Fitting a nanobody to a KTSC domain-containing protein

The site on this KTSC domain-containing protein poses a mixed chemical problem. Glycine-containing loops expose their backbone, aromatic side chains offer nonpolar surface, and acidic and basic groups lie close together. A binder must cover the nonpolar parts while finding partners for the polar groups it shields from water.

Target sequence: MQRYANRSGHSGVVAYELGADSITVKFTGGDRYLYDTDTTGADHIARMRELAREGQGLSTYISQHVRDRYARKLD

Starting nanobody (VHH): QLQLVESGGGLVQAGGSLRLSCTASGSTKVMGWFRQGPGKEREFVAVINLERDIIYYVDSVKGRFTISRDNAKNTLYLQMNSLKSEDTAVYYCAARTPSSPFGLYWGKGTRVTVSS

This is the structural model for those sequences.
Amino acid sequence: MQRYANRSGHSGVVAYELGADSITVKFTGGDRYLYDTDTTGADHIARMRELAREGQGLSTYISQHVRDRYARKLD
Amino acid sequence: QLQLVESGGGLVQAGGSLRLSCTASGSTKVMGWFRQGPGKEREFVAVINLERDIIYYVDSVKGRFTISRDNAKNTLYLQMNSLKSEDTAVYYCAARTPSSPFGLYWGKGTRVTVSS
């Protein structure tokens, strides 16, 4: 997985992995969640991928706009 | 809103020990410690995942720091041994809750100063 820069220093996101039409997000504590276009929606996936690469705003975006619309909890 | 209250910070000589505490006002799924040294970014120190019974440490503290939890008191501990000057920081308790699992709640921090 790619390290999340966490530019704010306050995010609970640790790492991410970009798939073709998906993103996997790893949170503090080791939990991983898969988000994909079918479940989460293409607009959200595009925005989450952008925020992941920027290293800022991803956890806030998930909490406010995506919420529990992940495809799978991987662990 | 979850409240996290840290205590146990203070001034300690290099090579010494200190124990930090963090009491949570409600249920948590993950609890951990972060720190911010002078002029530095906040960094991860240690975390316990209570749902998976897993503990992680940053490499620089492995073998010196021990994270633990008293479930009856809803309290997280960080035992810090063999302290070094680079451990000087404000230490923050952080948590994720079952009801708000995608963000972190933060305490106000407790200051640790390691003098030579």

Every structure and outcome here is a model's prediction about the interface, and none is an experimental measurement. Residues are numbered sequentially along each chain, without an antibody numbering scheme. Each mutant carries a replacement in the working design, the best binder so far, which at first is the starting nanobody.

F102L changes a phenylalanine in the binder's third hypervariable loop, CDR3, that nestles among target F27, Y33, I62, R67 and Y70. The mutant is a far poorer predicted binder. It has no reliable modelled pose, but leucine is probably too small to replace a ring in this aromatic-rich patch.

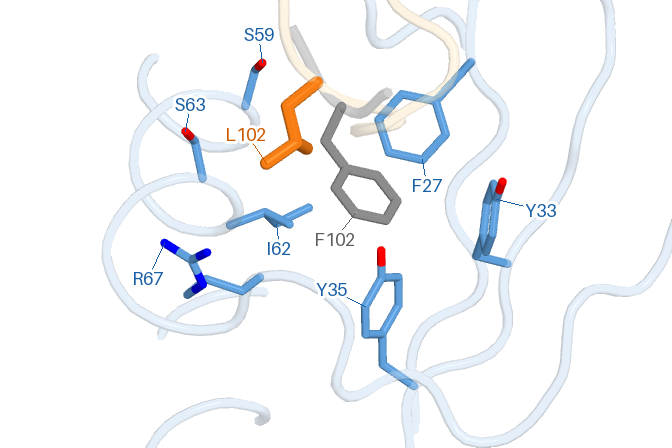
F102L, with the old side chain in gray, the new one in orange, and target residues including F27, Y33 and I62 in blue. Each close-up shows one of several predicted models, with close polar atoms joined by dashes; the text follows the consensus of the predictions, so the two can differ.

N49H replaces an asparagine that rests on target G29 and hydrogen bonds to its backbone. Predicted affinity is much lower. The model cannot place this mutant with confidence; a histidine ring may not fit where the compact amide meets the target's main chain.

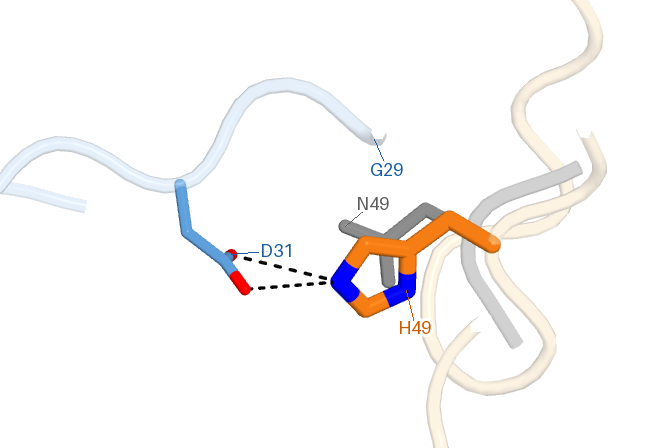
N49H beside target G29 and D31.

R96G removes an arginine at the start of CDR3 that lies against target F27 and T28, hydrogen bonds to the T28 backbone and forms a salt bridge with D31. This mutant underperforms badly in silico. No dependable complex emerges, plausibly because glycine supplies none of that side-chain chemistry.

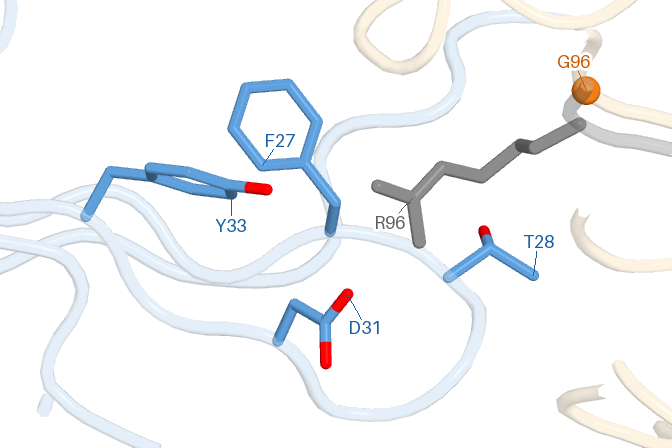
R96G with target F27, T28, D31 and Y33.

R96I puts a branched hydrocarbon in place of the same arginine, the partner of target F27, T28 and D31. It is expected to hurt severely. The pose is again uncertain, and the result suggests that nonpolar bulk cannot stand in for arginine's reach, charge and hydrogen bonding.

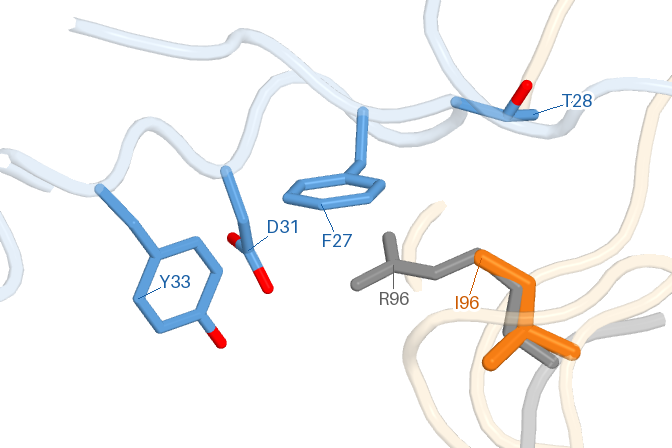
R96I with target F27, T28, D31 and Y33.

K29A shortens a CDR1 lysine that forms a salt bridge with target D31 but also sits near the positive charge of target K73. The mutant is predicted to bind far more weakly. Without a trustworthy pose, this result alone cannot separate the loss of charge from the loss of side-chain bulk.

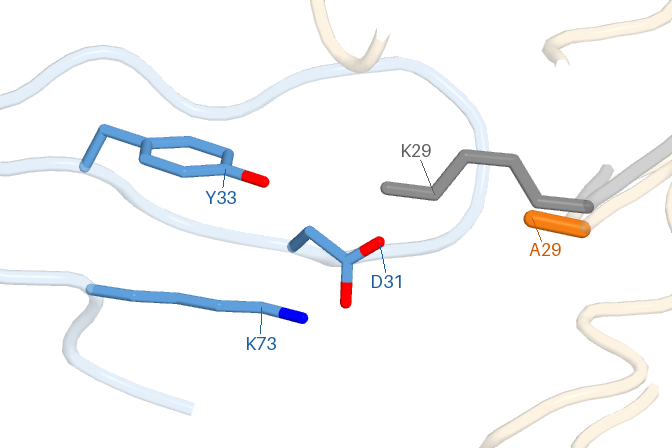
K29A near target D31, Y33 and K73.

V30L enlarges the neighbouring valine, which presses against target T28 and G29. Predicted affinity is sharply lower. The binder's placement becomes unclear, perhaps because there is little spare room against this target loop.

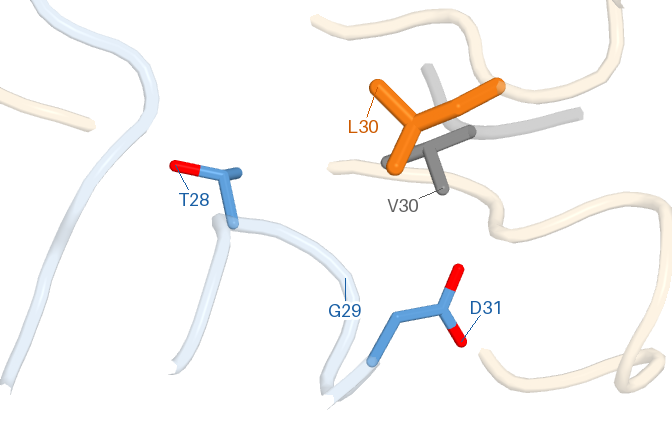
V30L beside target T28, G29 and D31.

L104Y exchanges a CDR3 leucine, in contact with target G12, for tyrosine. The result is a much poorer predicted binder. No convincing pose is found, and a broad, rigid ring may be hard to accommodate so near the target's backbone.

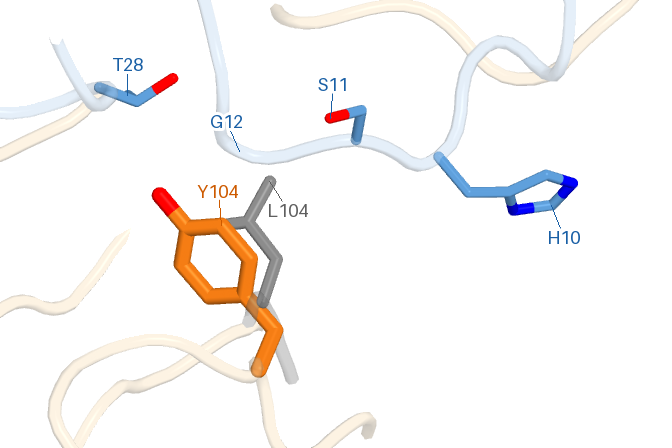
L104Y with target H10, S11, G12 and T28.

L104M swaps that same leucine over target G12 for methionine. This mutant outperforms the starting nanobody in silico and becomes the working design. M104 keeps the G12 contact and also reaches target T28. Its unbranched, flexible chain probably follows the surface better while remaining nonpolar.

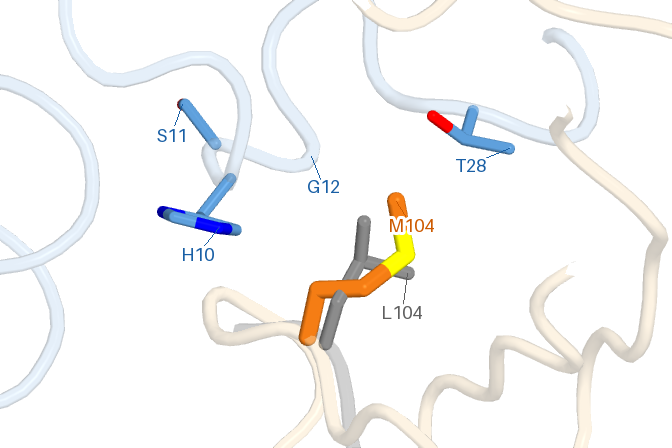
L104M with target H10, S11, G12 and T28.

G103L adds a side chain to the adjacent glycine, whose backbone in the working design hydrogen bonds to S63 on a target helix. Predicted affinity is higher, and the replacement is carried forward with L104M. L103 now leans against S63 in place of the hydrogen bond, while binder F102 loses touch with target R67. The added packing, or a less flexible loop, may outweigh those losses.

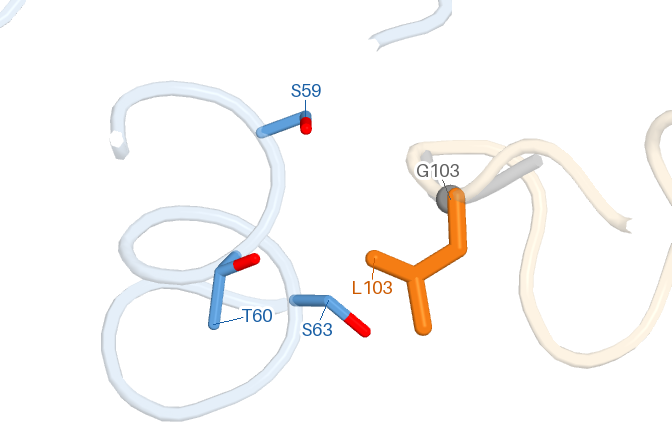
G103L beside target S59, T60 and S63.

K29F replaces the CDR1 lysine, which at this stage pairs with target D31, hydrogen bonds to Y33 and remains close to K73. The mutant is predicted to bind more tightly, so K29F joins the working design. F29 only grazes D31, so its contacts do not explain the gain. Relief of repulsion from K73 could contribute, but alanine also removes the charge and fares badly. Bulk may therefore matter, although the two mutants come from different backgrounds.

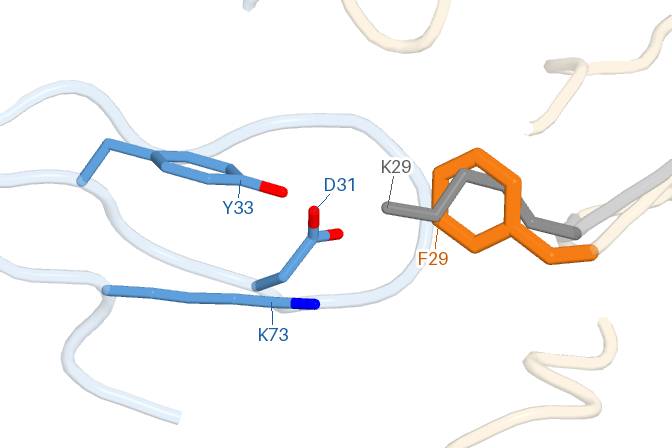
K29F near target D31, Y33 and K73.

E51R reverses the charge of a CDR2 glutamate that forms a salt bridge with target K73. Predicted affinity is essentially unchanged, and the working design keeps E51. R51 places a positive charge near K73 at no evident cost, perhaps because water screens the pair or the long side chains can adjust.

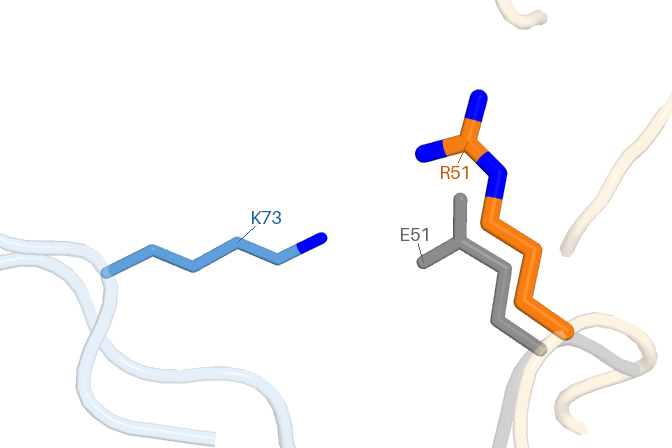
E51R beside target K73.

M104Y puts tyrosine in place of the methionine spanning target G12 and T28. In silico, it underperforms the working design by a wide margin. The complex cannot be modelled reliably, and the ring seems as awkward here as in the starting nanobody.

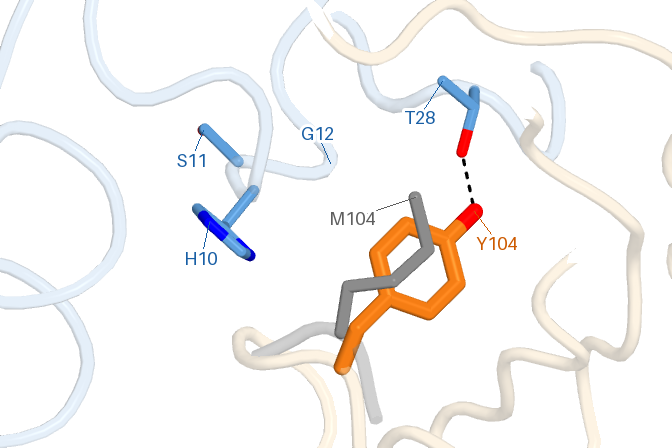
M104Y with target H10, S11, G12 and T28.

R96G, now made in the working design, removes the arginine's contact with target F27, its hydrogen bond to the T28 backbone and its salt bridge with D31. Predicted binding is much weaker. No pose is well supported, which suggests that the replacements adopted elsewhere have not made this arginine dispensable.

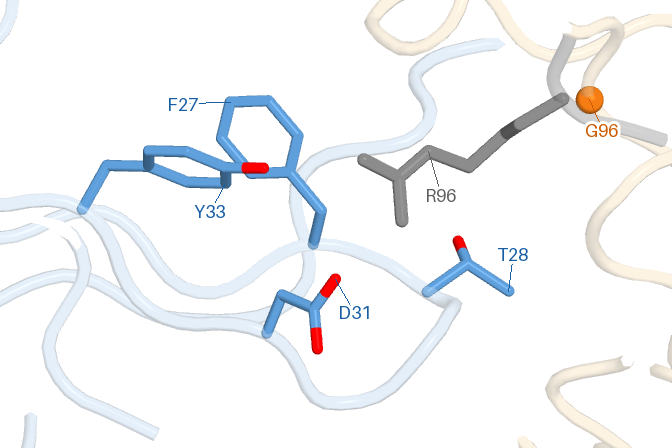
R96G among target F27, T28, D31 and Y33.

V30L is also made in this background, where the valine still touches target T28 and G29. It is expected to hurt, and valine stays. L30 keeps both contacts, but binder V47 and N49 no longer sit snugly against G29. The longer side chain may hold its neighbours away from the target loop.

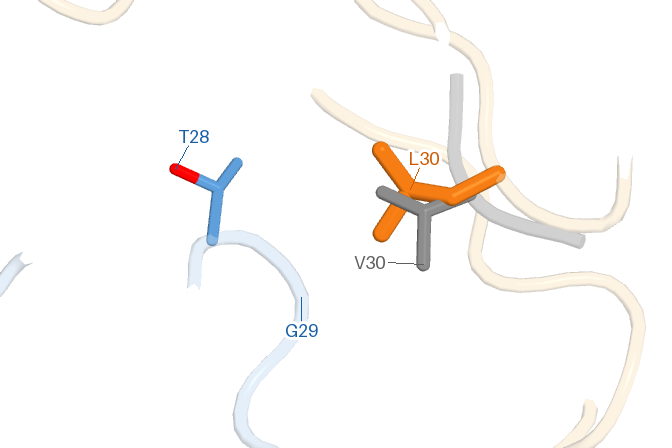
V30L beside target T28 and G29.

R96Y offers a ring and a hydroxyl where arginine engages target F27, T28 and D31. This mutant is a far poorer predicted binder. Its placement is doubtful, but taken with glycine and isoleucine, it points to a need for a long, positively charged hydrogen-bond donor.

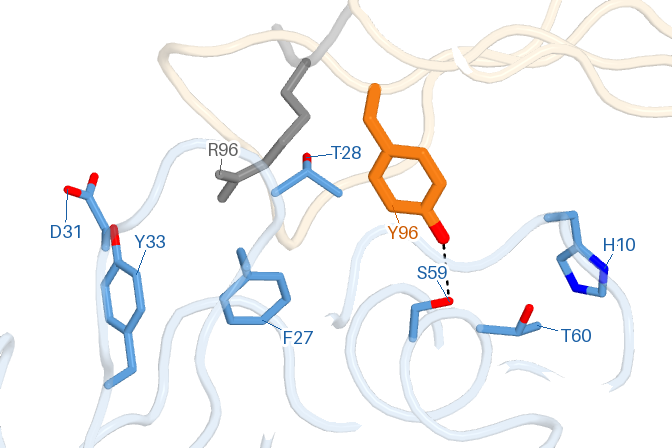
R96Y with nearby target residues including F27, T28, D31 and Y33.

M104N substitutes a short polar amide for the methionine lying on target G12 and T28. Predicted affinity is far lower. The model settles on no credible pose; asparagine probably lacks the nonpolar surface of leucine or methionine and is costly to remove from water.

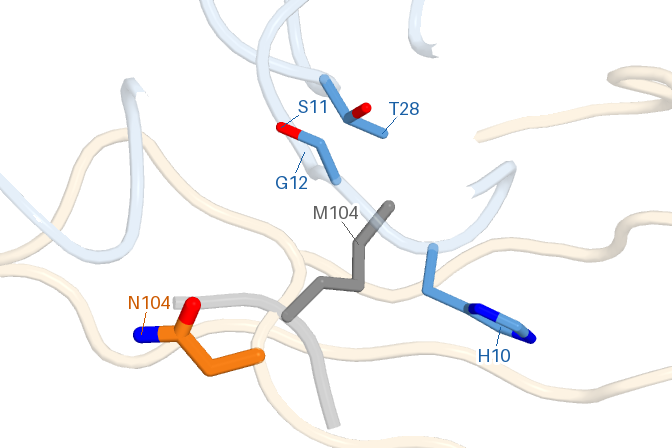
M104N laid onto the earlier design's pose, with target H10, S11, G12 and T28.

The best design overall is K29F+G103L+L104M. It is a far better predicted binder than the starting nanobody, and its interface is modelled with confidence.

Final sequence: QLQLVESGGGLVQAGGSLRLSCTASGSTFVMGWFRQGPGKEREFVAVINLERDIIYYVDSVKGRFTISRDNAKNTLYLQMNSLKSEDTAVYYCAARTPSSPFLMYWGKGTRVTVSS

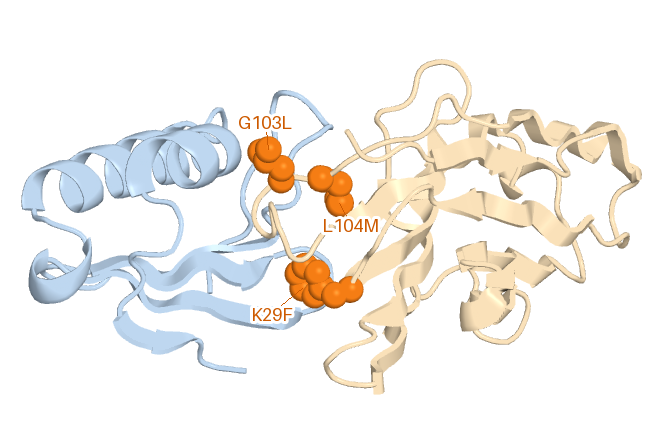
The whole final complex, with the target in pale blue, the binder in pale orange, and the side chains changed by K29F+G103L+L104M as orange spheres.

The predictions favor a binder anchored by an aromatic ring at 102, set among target F27, Y33, I62 and Y70, and by arginine at 96, reaching target D31 and the T28 backbone. Against the target's T28 and G29 loop, they prefer the compact binder residues V30 and N49. Binder F34, R42, V47, R52 and W106 also contact the target, but their importance is untested.

Around those anchors, the predictions favor flexible, nonpolar methionine at 104, leucine at 103 against the target helix, and a bulky, uncharged phenylalanine at 29, while position 51 tolerates either charge. They argue against shrinking 102, cutting 29 back to alanine, enlarging 30 or 49, giving up the arginine at 96, or placing a broad ring or short polar side chain at 104.